Scientist: The target is a GAF domain-containing protein from Myxococcota: MRAALDGERDAVAIEATLACLLWETLVQTNWCGFYRRVGDRTLAVGPYQGTMGCLRIDFDRGVCGACARTHEVQLVPDVSRFPGHIACDDRTRSELVVPVVVGGELRAVLDLDSPHLAAFDRAEADLLVALVADVFAGATF

The starting design is a 69-residue minibinder: MARRNRNGRPLTPEEREELRSKVRLRKLARGYGPSPATREALRRRVEYLIERYGEEDVEEVIREVEAEQ

The two are predicted to dock like this:
């Protein structure tokens, strides 16, 4: 695993590789990928695994938007109870979104969707926050 | 032979596969996250898994996953 990212600094390559590794590891997901910031308050789909999702997400909308606005992980055990949820895939019941903040700037979010309620837990969320910070620490966007 | 969780019953095959998936995330994070923050989050995750699934089963699955390479 570590050899796949050894010395890599390109954000897109890191995103694609981590999405693939997490997809292979987190069997509960139906979507695993990144949305990249492409303006002041817009996310665009980046590297991902799963079926086609949304192409663009405004910071004002959805779990990904909330993560982008706050720079805080969003652990949502039931998306039907999340105000303003965007249903990019009708199968999604729970979602975990992790911020990619580099140099104090939001660069991307890691988005994990599951067709199962409460598929992600707080310990998993905390681990992924720390892992993302490690993996992107030297990344060039 | 199934081992008892914290509630004194064996894990079902489904529960054991769920635990295996969670332990594989641990292996991934150990490989890519060298910082003290990630190491502390890994420690807390093992404690969470032990409380949920039972220490003996968690230790056994960790050994099994580490042997998968």
């Amino acid at each position: 695993m570590r050899a796949a990212l050894d010395g890599e600094r390109d954000a897109v390559a890191i995103e694609a590789t981590l999405a693939c590794l997490l997809w292979e590891t987190l069997v509960q997901t139906n979507w695993c990928g990144f949305y990249r910031r492409v303006g002041d308050r817009t996310l665009a789909v980046g590297p991902y695994q799963g079926t086609m999702g949304c192409l663009r997400i405004d910071f004002d909308r959805g779990v990904c938007g909330a993560c982008a606005r706050t720079h805080e992980v969003q652990l949502v055990p039931d998306v039907s109870r999340f105000p303003g949820h965007i249903a990019c895939d009708d199968r999604t019941r729970s979602e975990l979104v992790v911020p990619v903040v580099v140099g104090g700037e939001l660069r991307a979010v890691l988005d994990l969707d599951s067709p199962h309620l409460a598929a992600f837990d707080r310990a998993e969320a905390d681990l992924l926050v720390a892992l993302v910070a490690d993996v992107f620490a030297g990344a060039t966007f | 032979m199934a081992r008892r969780n914290r509630n004194g019953r064996p894990l079902t095959p489904e529960e054991r596969e769920e635990l295996r998936s969670k332990v594989r995330l641990r292996k991934l994070a150990r490989g890519y996250g060298p910082s003290p923050a990630t190491r502390e989050a890994l420690r807390r995750r093992v404690e969470y898994l032990i409380e949920r699934y039972g220490e003996e089963d968690v230790e056994e699955v960790i050994r099994e996953v580490e042997a998968e390479q």

Where do they meet?

Colleague: Two binder helices and their connecting loop cover a leucine-rich patch, including the target's Leu21, Leu26, Leu127 and Leu131. Around it lie the target's N-terminus and its acidic Asp121, Glu124 and Asp134. The structures are computed models, and the outcomes are computational predictions from scoring them, not measurements. Each mutant is compared with the parent, the best design so far.

Scientist: What about aspartate in place of the binder's Asn7, a loop residue with no steady target contact?

Colleague: It ranks about level and is not kept. Aspartate makes no steady contact either.

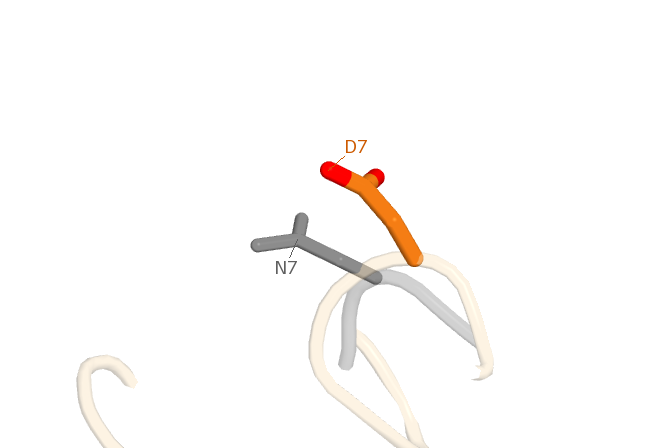
Aspartate in place of Asn7, with old side chains gray, new ones orange and target residues blue, though none is near enough to draw here. Dashes in these pictures mark polar contacts in a single prediction; the text counts only contacts that most of the models share.

Scientist: Try isoleucine in place of Tyr32 and proline in place of Gly33. Tyr32, on the first helix, hydrogen-bonds to the target's Met1 backbone and touches Met1, Arg2, Leu5 and Leu21. Gly33 grazes its Leu131 and Asp134.

Colleague: Computed binding goes down. Ile32 meets the target's Leu131 and Val135 instead, while Pro33 only brushes Asp134. Releasing the target's N-terminus may be the cost.

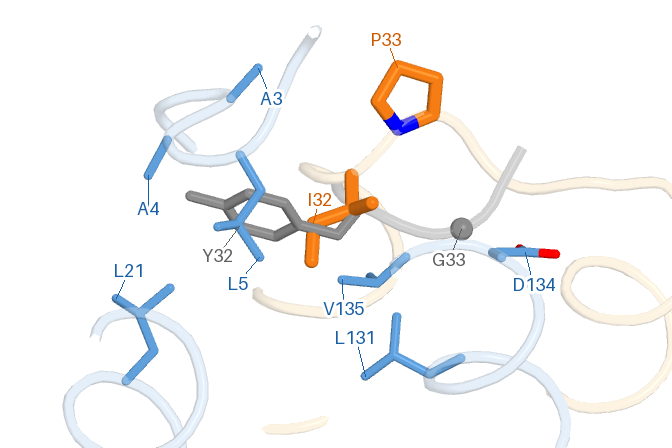
Isoleucine in place of Tyr32 and proline in place of Gly33, near the target's Leu5, Leu21 and Leu131.

Scientist: And arginine in place of Lys22, Tyr32 and Tyr48, with leucine in place of Pro34? Lys22 and Tyr48 contact the target's Asp121, and Pro34 its Asp134.

Colleague: That ranks lower. Arg22 pairs with the target's Asp121 and Glu124, but Arg32 and Leu34 find no steady partners, and Arg48 keeps only Ala123. The losses probably outweigh the added salt bridge.

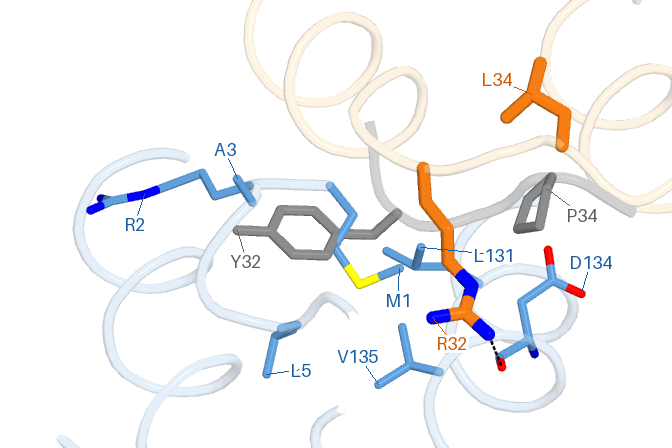
Arginine in place of Tyr32 and leucine in place of Pro34, near the target's Arg2, Leu5 and Asp134.

Scientist: Take alanine in place of Lys22, asparagine in place of Ala29, threonine in place of Ser35 and isoleucine in place of Leu42. Ala29 and Leu42 touch the target's Leu127, and Ser35 hydrogen-bonds to its Asp134.

Colleague: This mutant is predicted to bind far worse, and its placement is uncertain. Removing a salt bridge or putting a polar amide against leucines could each contribute.

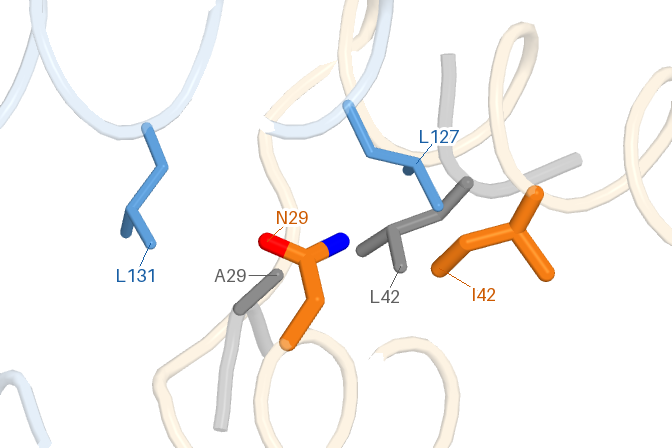
Asparagine in place of Ala29 and isoleucine in place of Leu42, by the target's Leu127 and Leu131.

Scientist: How about asparagine in place of Ser21, which hydrogen-bonds to the target's Thr25 backbone, and leucine in place of Ala29?

Colleague: It is far inferior by the score. No reliable binding geometry emerges. Leucine may be too large for Ala29's space, though neither change is isolated.

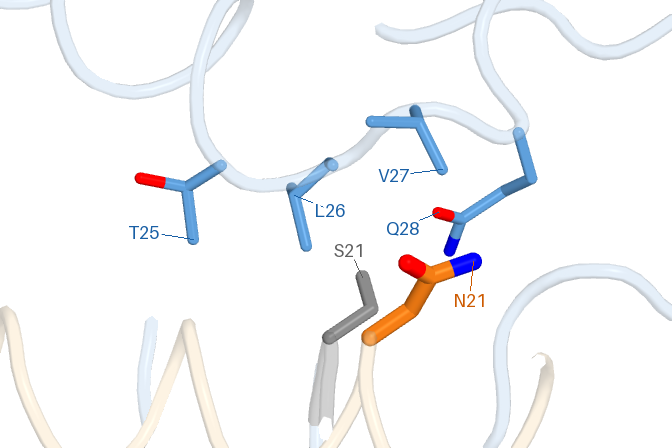
Asparagine in place of Ser21, by the target's Thr25, Leu26 and Val27.

Scientist: Aspartate in place of Tyr32, and tryptophan in place of Ala41, which faces the target's Leu127 from the second helix?

Colleague: Computed binding falls sharply, and the model cannot settle on an arrangement. Charge among hydrophobic neighbours and bulk against Leu127 are both plausible causes.

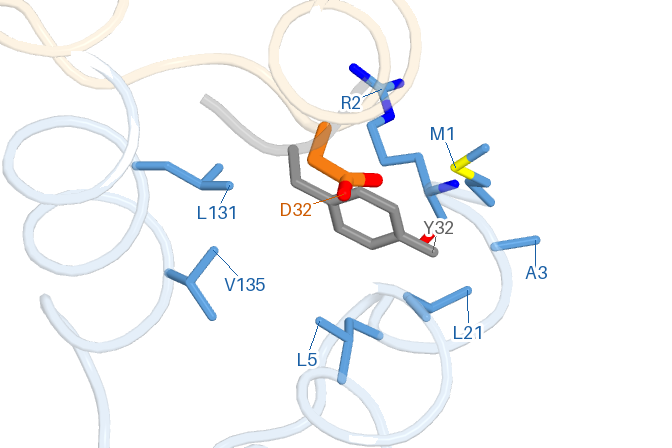
Aspartate in place of Tyr32, laid onto the parent's pose, near the target's Arg2, Leu5 and Leu21.

Scientist: Consider arginine in place of Glu17 and methionine in place of Arg26. Both sit on the first helix without steady target contacts.

Colleague: The pair is predicted to strengthen binding, so this becomes the parent. Arg17 lies against the target's Val27 and Met26 brushes Leu127. The binder's Ser21 and Gly31 gain hydrogen bonds to Val27 and Arg2, respectively. The helix may seat better, through either change or both.

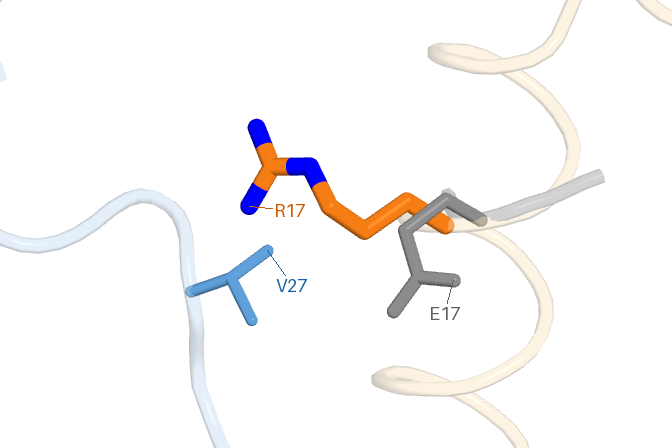
Arginine in place of Glu17, beside the target's Val27.

Scientist: Now lysine in place of that Arg17, and phenylalanine in place of Leu42, which rests on the target's Leu127?

Colleague: It ranks much lower. Lys17 still reaches the target's Val27, but Phe42 scarcely meets Leu127, and the binder's Ala29 loses Leu131. The ring may fit poorly, although lysine could share the blame.

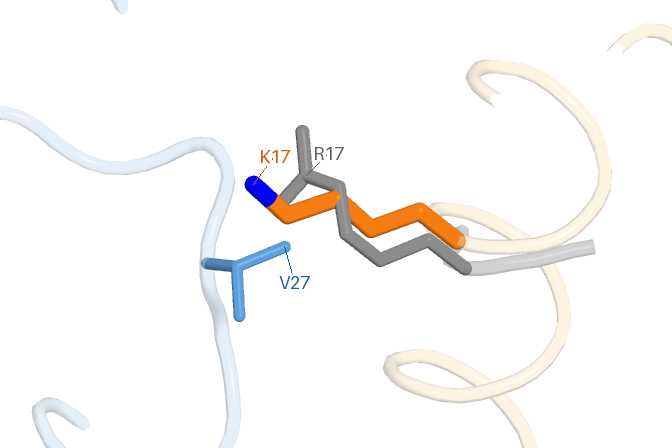
Lysine in place of Arg17, beside the target's Val27.

Scientist: What of lysine in place of Ser35 and Ala37, arginine in place of Ala41 and histidine in place of Tyr48? The originals contact the target's Asp134, Ala130 (lightly), Leu127 and Asp121, respectively.

Colleague: Predicted binding is much weaker. The lysines and histidine hold nothing steadily, and Arg41 only skims the target's Asp126 and Leu127. Added positive charge apparently cannot replace well-placed hydrogen bonds.

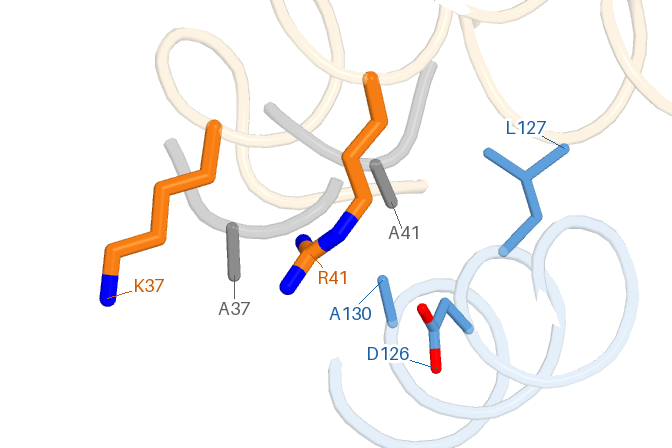
Arginine in place of Ala41 and lysine in place of Ala37, near the target's Asp126, Leu127 and Ala130.

Scientist: Suppose leucine in place of Arg20, serine in place of Pro34, and valine in place of Ala29 and Thr38. Arg20 has no steady partner, while Thr38 hydrogen-bonds to the target's Ala130 and Asp134.

Colleague: The mutant is inferior by the score. Val29 keeps the target's Leu127 and Leu131, and Ser34's backbone bonds to Asp134. Val38 trades hydrogen bonds for packing, and the binder's Arg17 and Ser21 release Val27. Those losses may contribute.

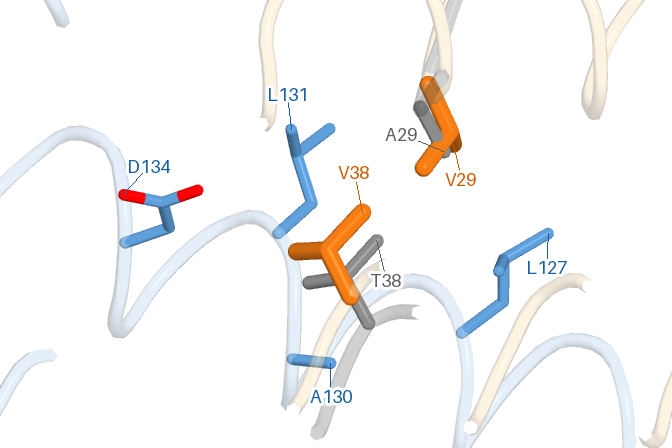
Valine in place of Thr38 and Ala29, near the target's Leu127, Ala130, Leu131 and Asp134.

Scientist: Then lysine in place of Arg17, phenylalanine in place of Leu28, arginine in place of Gly31 and isoleucine in place of Pro34? The originals touch the target's Val27, Leu21, Arg2 and Asp134, respectively.

Colleague: Computed binding drops steeply. Phe28 reaches more of the target's leucines and Arg31 pairs with its Asp6, but the binder's Lys17 and Ser21 lose Val27. Bulk at one end of the helix might dislodge the other.

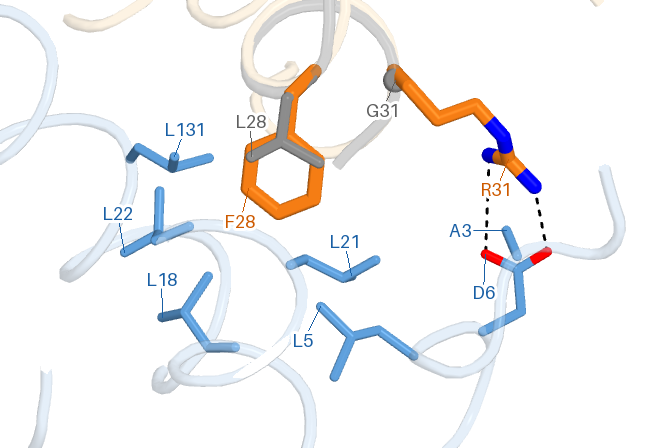
Phenylalanine in place of Leu28 and arginine in place of Gly31, near the target's Asp6, Leu18, Leu21 and Leu22.

Scientist: What does valine in place of Ala29 do alone? The alanine nestles against the target's Leu127 and Leu131.

Colleague: It ranks far below the parent. Val29 retains only Leu127, and the binder's Pro34 leaves the target's Asp134. A branched side chain probably crowds this spot, and valine also suits helices less well.

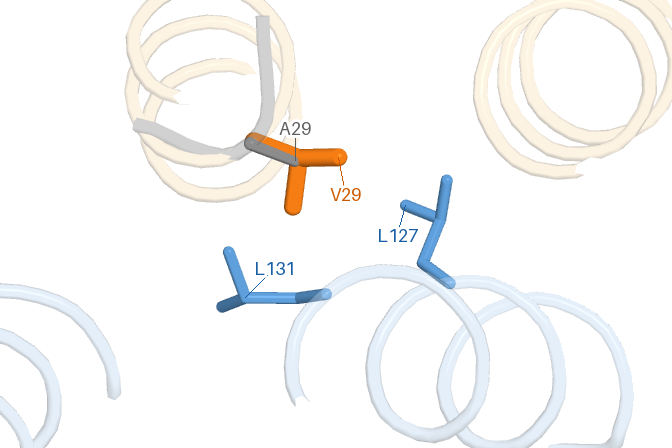
Valine in place of Ala29, by the target's Leu127 and Leu131.

Scientist: And methionine in place of Gly31, whose backbone hydrogen-bonds to the target's Arg2?

Colleague: That is predicted to bind better and is carried forward. Met31 lies along Arg2, and the binder's Leu28 gains the target's Leu22. Methionine likely covers arginine's hydrocarbon stretch and may steady the helix.

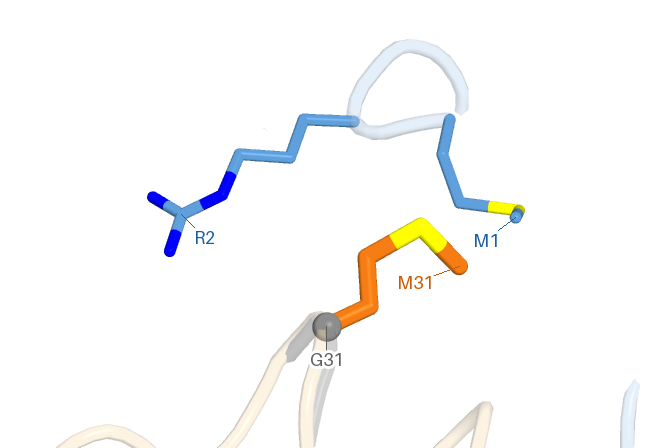
Methionine in place of Gly31, near the target's Met1 and Arg2.

Scientist: Try threonine in place of Ser21 and valine in place of Thr38. Ser21 hydrogen-bonds to the target's Thr25 and Val27, and Thr38 to its Ala130 and Asp134.

Colleague: Together they are predicted to weaken binding. Thr21 rests on the target's Leu26, and Val38 on Ala130 and Asp134. Here the packing seemingly fails to repay the lost hydrogen bonds.

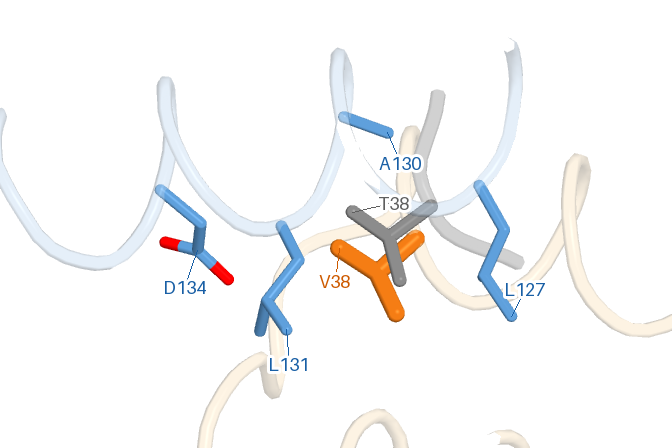
Valine in place of Thr38, near the target's Ala130 and Asp134.

Scientist: What about those same changes plus glutamate in place of Arg9 and alanine in place of Arg45? Arg9 has no steady contact, while Arg45 forms salt bridges with the target's Asp121 and Glu124.

Colleague: Computed binding goes up, making this the parent. Thr21 and Val38 sit as before, Glu9 has no steady partner, and Ala45 grazes the target's Ala123. The binder's Arg52 now pairs with Asp121, perhaps compensating for Arg45. The reversal comes from Glu9, Ala45 or both, but the contacts do not fully explain it.

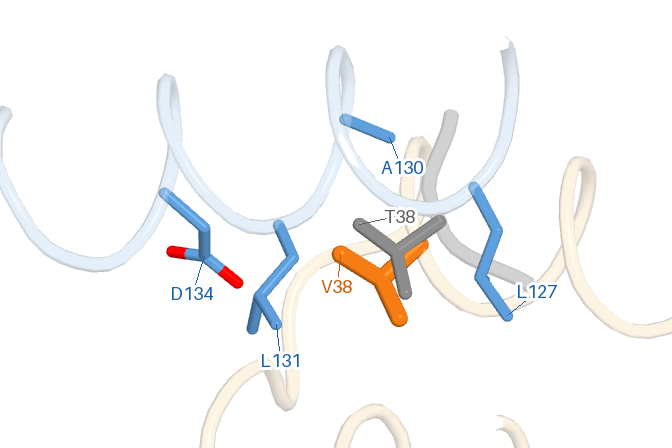
Valine in place of Thr38, with the target's Leu127, Ala130, Leu131 and Asp134.

Scientist: Tryptophan in place of Tyr32, and phenylalanine in place of Ala41? Tyr32 now hydrogen-bonds to the target's Arg2 backbone and touches Ala3, Leu5 and Leu21, while Ala41 meets Leu127.

Colleague: It ranks far lower. Trp32 shifts toward the target's Leu18 and Val135, giving up the hydrogen bond, and Phe41 meets Asp126 and Leu127. Either ring may disturb the fit despite touching more.

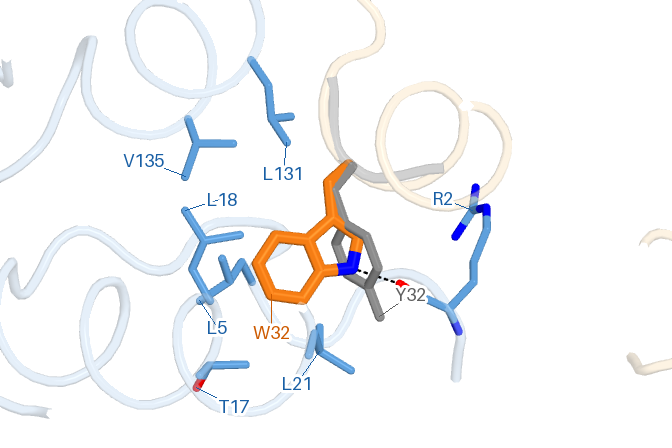
Tryptophan in place of Tyr32, among the target's Leu5, Leu18, Leu21 and Val135.

Scientist: Which design is best overall?

Colleague: The one carrying Glu9, Arg17, Thr21, Met26, Met31, Val38 and Ala45. It ranks far above the start, with a confidently predicted interface: MARRNRNGEPLTPEERRELRTKVRLMKLARMYGPSPAVREALRRAVEYLIERYGEEDVEEVIREVEAEQ

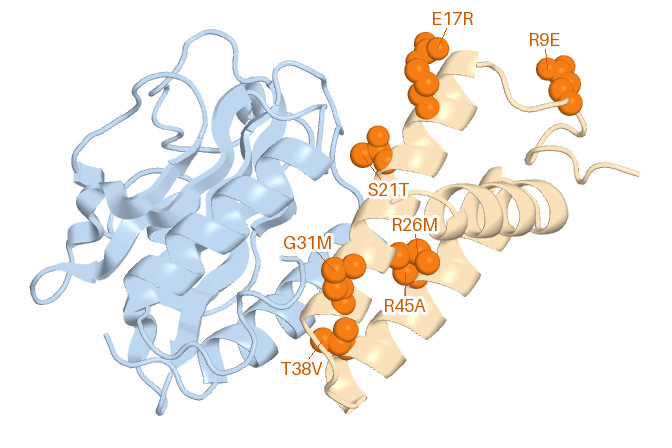
The final complex, with the target pale blue, the binder pale orange and changed side chains as orange spheres.

Scientist: So what does this target want?

Colleague: The predictions favor a snug hydrophobic centre, with the binder's Leu25, Leu28 and Leu42 on the target's leucines and small Ala29 and Ala41 against Leu127. They favor Tyr32 and Met31 at the target's N-terminus. Around the rim, they keep Ser35 hydrogen-bonded to the target's Asp134, and Lys22, Tyr48 and Arg52 against its Asp121. The binder's Thr21 and Val38 are favored only in combination with other changes.

They disfavor enlarging Ala29. Mutants that replace Tyr32 or put bulk at binder positions 41 or 42 also rank lower, though always alongside other changes. Extra contacts or positive charges are not enough when the existing fit is lost.